Designing a minibinder against cyanobacterial CheW

The target is a cyanobacterial CheW protein, perhaps a single domain of it, from a family known for coupling chemotaxis receptors to their kinase. The site takes in a proline-rich loop, neighbouring strands and the end of the chain.

Target sequence: MNSAEIETRPGERYLKFYLAEQIPAILAMEYVQEVLMIPARRITPMPNMPECVVGLLNHRNRVLWVVDLAQILSLQPLDHNISQYNVILIQAQQMTLGLLVPEVNGVKYFTPDLVQSSKELVTSALIPFLHGCIVQEQELILVVNAEAILLAPALYRK

The starting binder, with 66 residues and three helices: PPFTGAERRRKRELLRRLYGAFARFFKGFSPEEQERLIERIKEDFDFDNLEALRSLVEQMEEYLRR

The predicted pose of the binder on its target:
């Protein structure tokens, strides 16, 4: 690879992962602080929390909430018989959250012009949490809006 | 090493705030249930690690403000 090809490099970096039932999703890497694989017992449940809130995690003396991303997206919750969790730590505007997902597949590149409207491609419950979708190689890939997730009404008690 | 006087005062302040937050999170639980929940939190979070204790307090308080 030479310098000219670096200047024409297509696209932006995304973390690719899977949600329930092998639904592919991506999240802009600028929001990703770290990806962890930890034992389920490392997350301390708290009482009187919304259903999507799994609990608190102490990671290197930094405490953060961990949530089930599928539940925020109104998708099927994952099998709770899991001994290990994949947790995507996201941060924006001084807010931090751990997102529990079934599988993380690494960093991929997509150009922003590949993102199309999710309208009529997904259920209406998903739309507020997506920037859109990418249709590629017969996959429908959800482009998750990290800032919308951090502000999701489902995170908070009424 | 043992806590300094300043660190003991800081720990007391953090614990006061923590137990205030517990009252809001444990609303509706019996004293016995609250004790069990607090003991689990003590097992999972080292209250002698002041950095972690501060982070716990801040996360719980921030959640309650939202």
């Amino acid at each position: 690879m030479n310098s000219a090809e670096i200047e024409t490099r297509p696209g932006e970096r995304y973390l690719k992962f899977y949600l329930a039932e092998q639904i592919p999703a991506i999240l802009a890497m600028e929001y990703v602080q770290e990806v962890l694989m930890i034992p389920a017992r490392r997350i301390t449940p708290m009482p009187n929390m919304p259903e999507c809130v799994v609990g608190l995690l102490n990671h290197r003396n930094r405490v953060l909430w961990v949530v089930d991303l599928a539940q925020i997206l109104s998708l099927q919750p994952l099998d709770h018989n899991i001994s290990q969790y994949n947790v995507i730590l996201i941060q924006a505007q001084q807010m931090t959250l751990g997102l529990l997902v079934p599988e993380v597949n690494g960093v991929k590149y997509f150009t922003p012009d590949l993102v199309q409207s999710s309208k009529e491609l997904v259920t209406s419950a998903l739309i507020p949490f997506l920037h859109g979708c990418i249709v590629q190689e017969q996959e429908l890939i959800l482009v998750v809006n990290a800032e919308a997730i951090l502000l999701a009404p489902a995170l908070y008690r009424k | 090493p043992p806590f300094t006087g300043a660190e003991r005062r800081r720990k007391r302040e953090l614990l006061r705030r923590l137990y205030g937050a517990f009252a809001r999170f444990f609303k509706g639980f019996s004293p016995e249930e609250q004790e069990r929940l607090i003991e689990r939190i003590k097992e999972d979070f080292d209250f002698d690690n002041l950095e972690a204790l501060r982070s716990l307090v801040e996360q719980m308080e921030e959640y309650l403000r939202r």

All structures here are computer models, and the effects on binding are predictions drawn from them, not measurements. Mutations are always in the binder, and each trial is compared with the running best, initially the starting design.

1. L56S changes a leucine in the binder's third helix that rests against the target's Val63. The variant is predicted to bind far more weakly. Serine still reaches Val63 and hydrogen-bonds to its backbone, but the binder's Asp44 and Phe45 stop packing against the target's Thr44. New polar contacts apparently cannot replace leucine's nonpolar bulk.

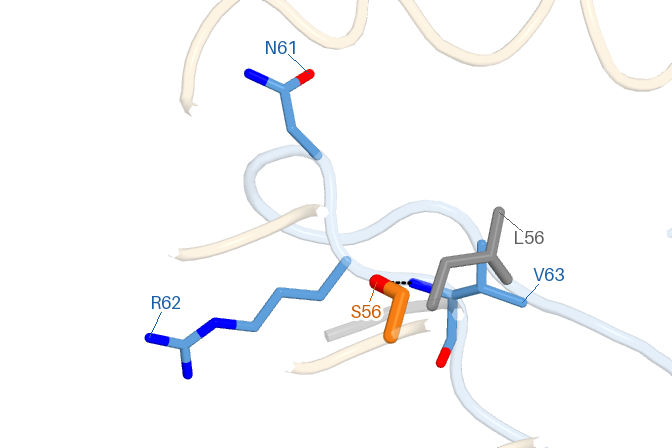
L56S near the target's Asn61, Arg62 and Val63, with the old side chain gray, the new one orange and target residues blue. Each close-up shows one of several predicted models, with close polar atoms joined by dashes; some don't hold up in repeat predictions, and the text doesn't count them.

2. F25Y, R40Y, L56V and M60G come together. On the target, Phe25 touches Met46, Met49 and Trp65, Arg40 sits near the like-charged Arg41, Leu56 meets Val63, and Met60 meets Met46. By the model, this design is far less likely to bind, and it finds no reliable placement. Lost hydrophobic bulk and a helix-weakening glycine may both contribute.

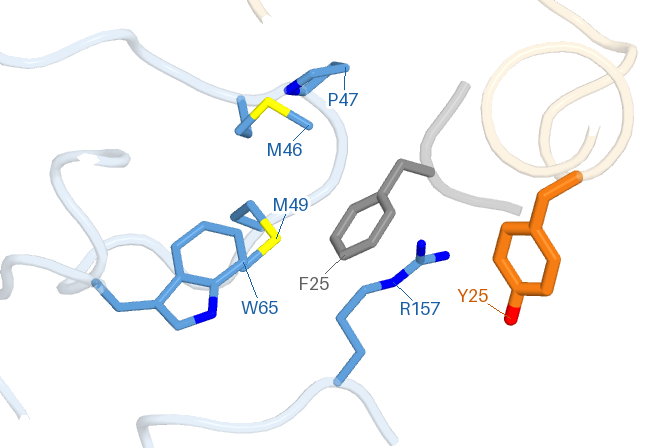
F25Y overlaid on the earlier pose, near the target's Met46, Met49 and Trp65.

3. D44R, E51T, Q59M and Y63I replace residues touching the target's Thr44, Asn61, Val63 and Trp65, respectively, with Tyr63 also reaching Met49, Leu155 and Tyr156. A much weaker binder is expected, and its position is uncertain. Losing the broad tyrosine ring could matter, as could adding positive charge near the target's Arg41.

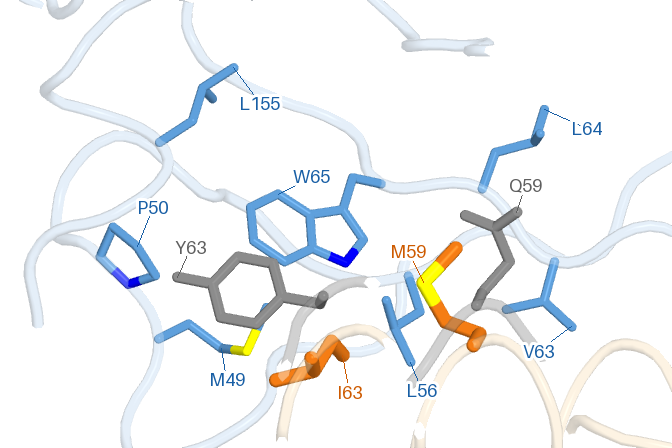
Y63I and Q59M with the target's Met49, Val63, Trp65 and Leu155.

4. In D44Y, F45Y, S55D and R66V, the old Asp44 and Phe45 share the target's Thr44, and Phe45 also covers its Leu56, Asn58 and Val63. Ser55 hydrogen-bonds to the target's Val63 backbone, and Arg66 to its Tyr156. Predicted binding is far weaker. With no dependable model of the complex, no single mutation can be blamed.

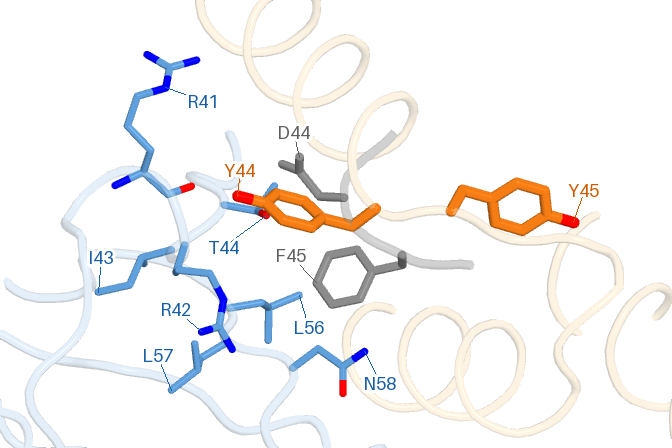
F45Y and D44Y overlaid on the earlier pose, near the target's Thr44, Leu56 and Asn58.

5. Y63H alters the binder tyrosine that spans the target's Met49, Trp65, Leu155 and Tyr156 and hydrogen-bonds to the backbone of Leu155 and Arg157. The design becomes far less likely to bind, by the model. Histidine makes no lasting contact and the binder shifts, suggesting that this patch needs a larger, more hydrophobic ring.

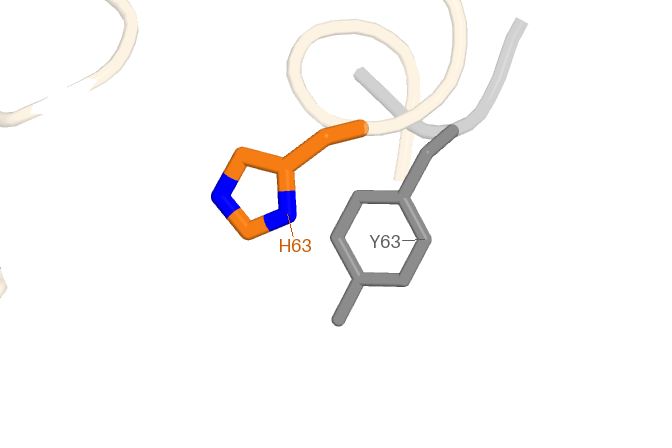
Y63H, with the old binder laid onto the new pose and no target residue close enough to draw.

6. I41V shortens a side chain in the binder's second helix that leans on the target's Met46. Predicted binding is about the same, so isoleucine stays. Valine only grazes Met46, which suggests that a slightly looser fit is tolerable here.

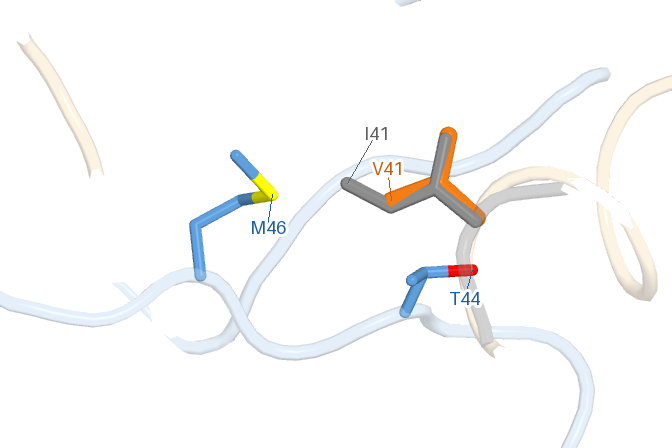
I41V beside the target's Thr44 and Met46.

7. L56T returns to the binder leucine lying against the target's Val63. The result is expected to be a far weaker binder. Threonine hardly reaches Val63, and the binder's Phe45 loses both that residue and the target's Thr44. As with serine, a small polar side chain seems unable to support the surrounding packing.

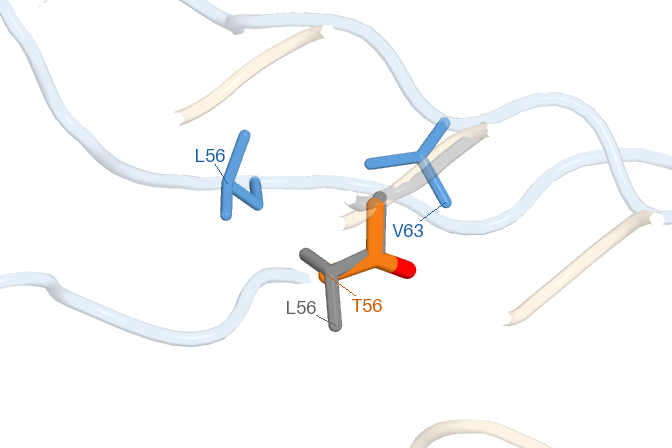
The binder's L56T near the target's Leu56 and Val63.

8. R40H, A52E, L56F and R66F change residues next to the target's Arg41, Asn61, Val63 and Tyr156, respectively. The model makes binding far less likely and cannot settle on an arrangement. Phenylalanine may be too bulky at binder position 56, though the other mutations obscure the cause.

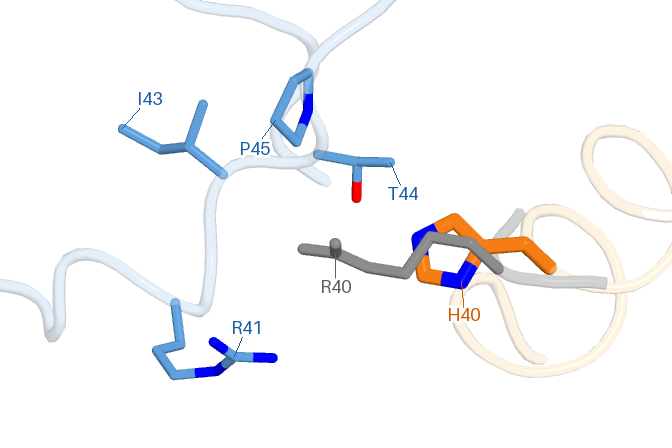
R40H overlaid on the earlier pose, near the target's Arg41, Ile43, Thr44 and Pro45.

9. A52V enlarges an alanine in the binder's third helix that touches the target's Asn61. This variant is predicted to bind more tightly and becomes the running best. Valine keeps Asn61 and also reaches the target's Asn58, so its extra methyl groups probably fill spare room.

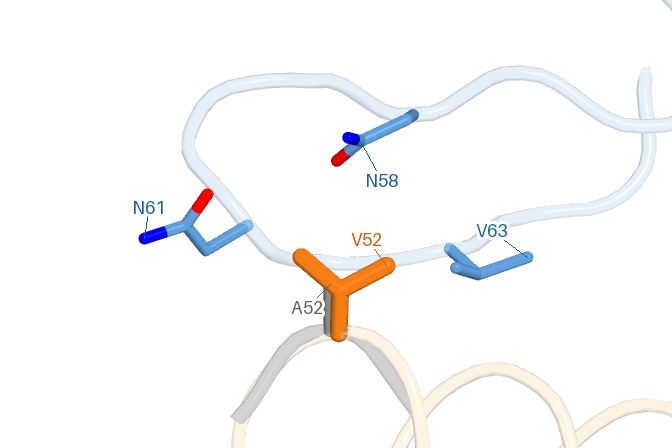
A52V with the target's Asn58, Asn61 and Val63.

10. I41M, S55I, Y63F and R66V replace the residues meeting the target's Met46, Arg62 and Val63, the Trp65 patch, and Tyr156, respectively. The combination is predicted to bind much more weakly. All the new side chains touch the target, but the hydrogen bonds made by Ser55, Tyr63 and Arg66 disappear. Nonpolar contact alone may be a poor substitute.

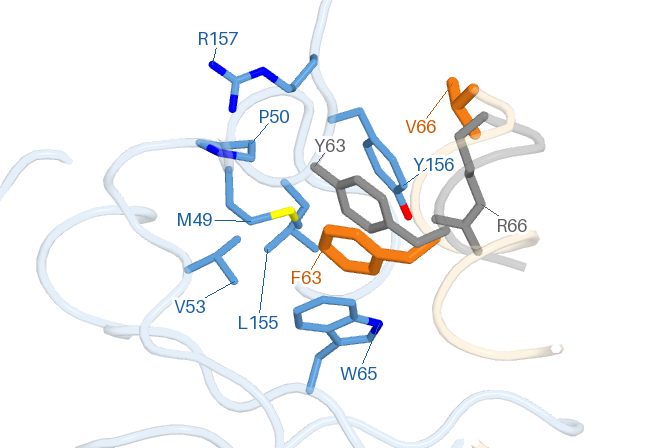
Y63F and R66V near the target's Met49, Trp65, Leu155 and Tyr156.

11. F45H changes the binder's loop phenylalanine, which covers the target's Thr44, Leu56, Asn58 and Val63. A weaker binder is expected. Histidine keeps Asn58 and Val63 but loses the other two, plausibly because its ring is smaller and more polar.

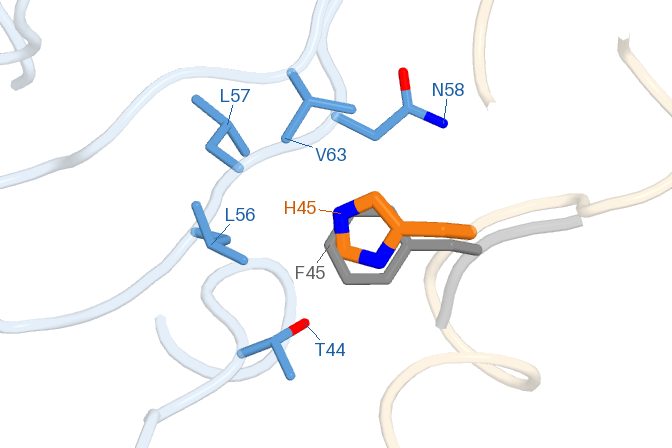
F45H among the target's Thr44, Leu56, Asn58 and Val63.

12. F26L, I41A, F45Y and E51Q are made together. Phe26 and Ile41 share the target's Met46, Phe45 lies over its Thr44 and nearby strands, and Glu51 forms a salt bridge with its Arg62. Binding is far less likely, by the model. Tyr45 hydrogen-bonds to the target's Thr44 and Leu56 backbone, but Leu26 and Ala41 miss Met46 and the salt bridge goes. Those losses may outweigh the gains.

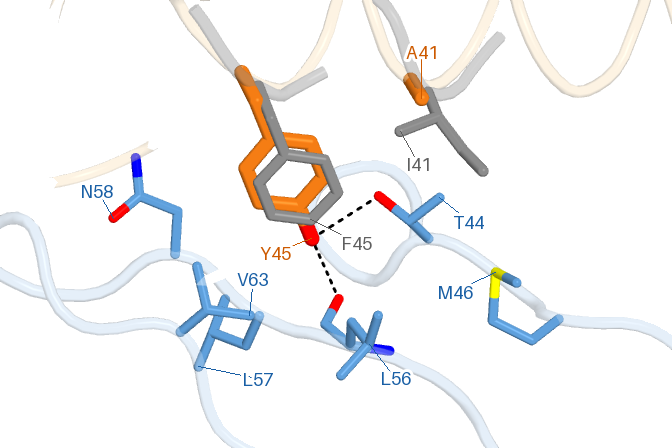
F45Y and I41A near the target's Thr44, Met46, Leu56 and Asn58.

13. K27I, R40Q, N49D and S55V come next. Lys27, Asn49 and Ser55 hydrogen-bond to the target's Asn48, Asn61 and Val63, respectively, while Arg40 skims the stretch around its Thr44. The design is predicted to bind far more weakly. Ile27 keeps its bond, which uses the backbone, but Asp49 and Val55 lose theirs and Gln40 makes no steady contact. The missing polar links are a plausible cause.

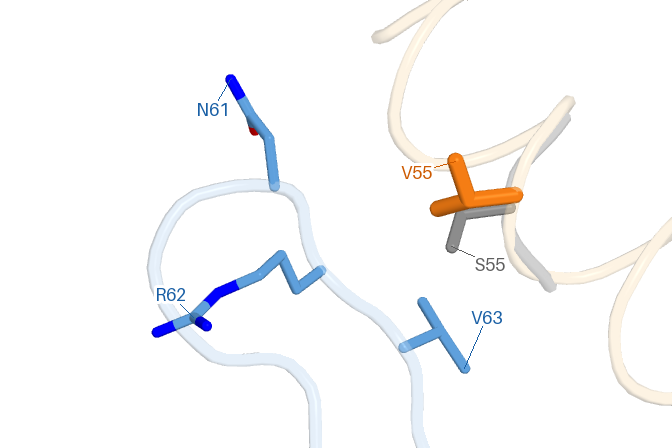
S55V beside the target's Asn61, Arg62 and Val63.

14. F29L, L37R, F45H and Q59A are combined. Phe29 and Leu37 both touch the target's Pro47, Phe45 covers its Thr44, Leu56, Asn58 and Val63, and Gln59 lies along its Val63 and Leu64. This is expected to be a stronger binder, and all four mutations join the running best. Leu29 and Arg37 keep Pro47, while Ala59 retains a backbone hydrogen bond to the target's Trp65. Arg37 adds a hydrogen bond to the target's Pro45 backbone, and His45 adds one to Thr44, although the binder's Val52 loses Asn58. F45H alone weakened predicted binding, so its companions seem to offset it or change its fit, but none can be credited individually.

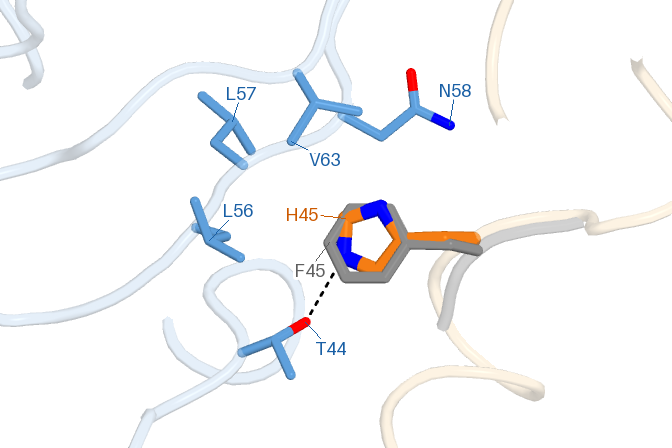
F45H with the target's Thr44, Leu56, Asn58 and Val63.

15. K27Y, E43S, S55E and R66E replace residues touching the target's Asn48, Arg41, Val63 and Tyr156, respectively. Predicted binding weakens sharply, and no trustworthy pose emerges. Removing Glu43's salt bridge to Arg41, or crowding Ser55's place with glutamate, could be responsible.

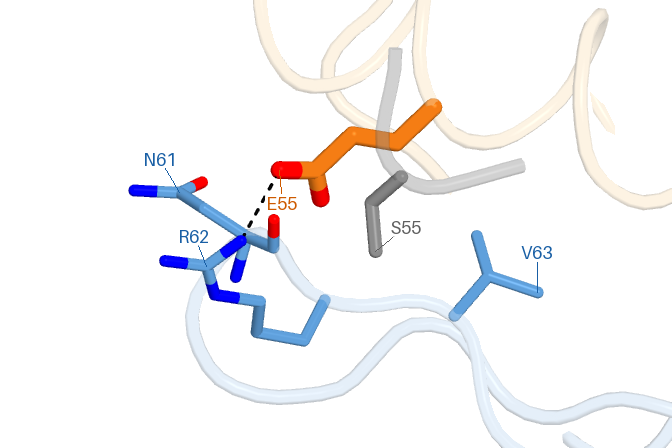
S55E near the target's Asn61, Arg62 and Val63.

16. A23G changes an alanine in the binder's first helix that has no regular contact with the target. The variant is about as likely to bind, by the model, and is not kept. Glycine makes no contact either, which fits the neutral result.

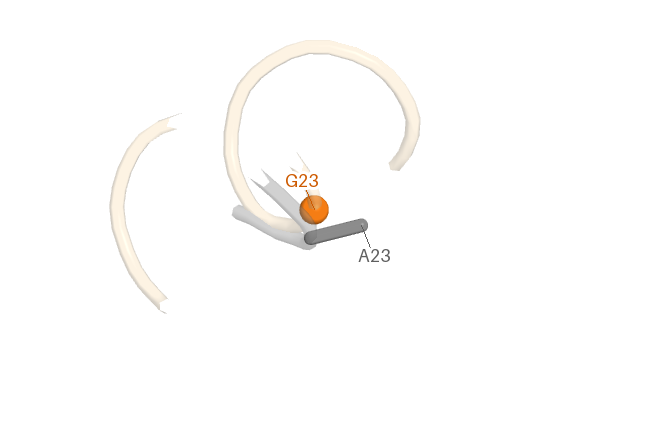
A23G, with no target residue close enough to draw.

17. E7Q removes a charge from the binder's first helix, again at a residue with no lasting target contact. Expected binding is essentially unchanged, and the running best stands. Glutamine also stays clear of the target, so this charge probably matters little.

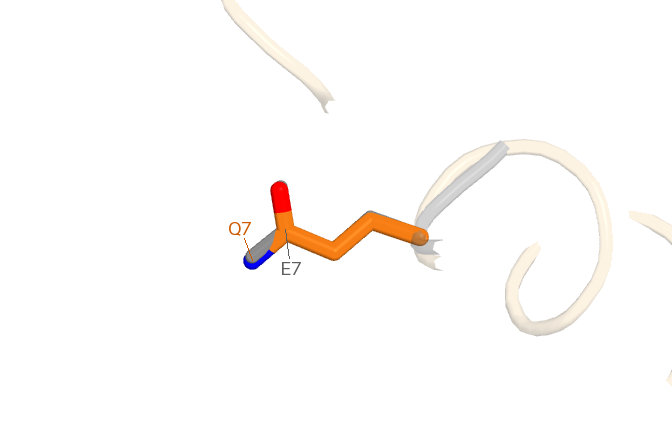
E7Q, with no target residue near enough to show.

The best design overall comes from trial 14 and carries F29L, L37R, F45H, A52V and Q59A. Its interface is modelled with confidence, and it is predicted to bind far more tightly than the start.

Final sequence: PPFTGAERRRKRELLRRLYGAFARFFKGLSPEEQERRIERIKEDHDFDNLEVLRSLVEAMEEYLRR

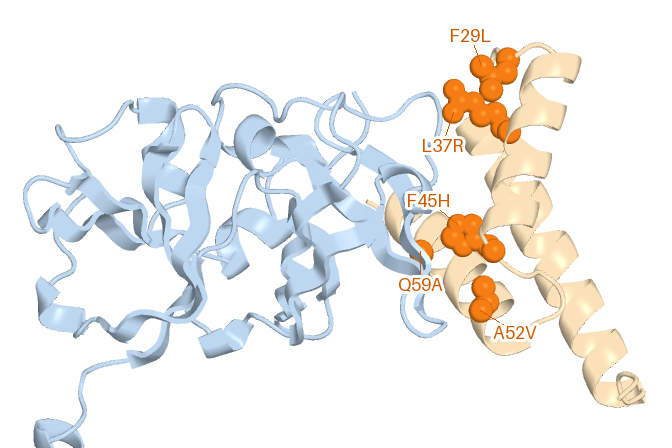
The final complex, with the target pale blue, the binder pale orange and the side chains that differ from the start as orange spheres.

What does this target want? The predictions favor a hydrophobic centre, with binder Leu56 against the target's Val63 and Tyr63 across its Met49, Trp65, Leu155 and Tyr156. Valine is preferred to alanine at binder position 52, beside the target's Asn61. The binder's Phe25, Phe26, Leu29 and Ile41 cover the target's Met46 and Pro47, though of these only position 41 is tested alone, and it accepts valine.

Around that centre, the favored design places hydrogen bonds: binder Ser55 to the target's Val63 backbone, Arg37 and Arg40 to its backbone between Arg41 and Pro45, and His45 to its Thr44. The binder's Glu43 and Asp44 pair with the target's Arg41. Support for these comes only from combined mutations and modelled contacts. The predictions argue against small polar residues at binder position 56, histidine at 63, and histidine at 45 without its accompanying mutations, and more tentatively against trading hydrogen-bonding side chains for purely nonpolar ones.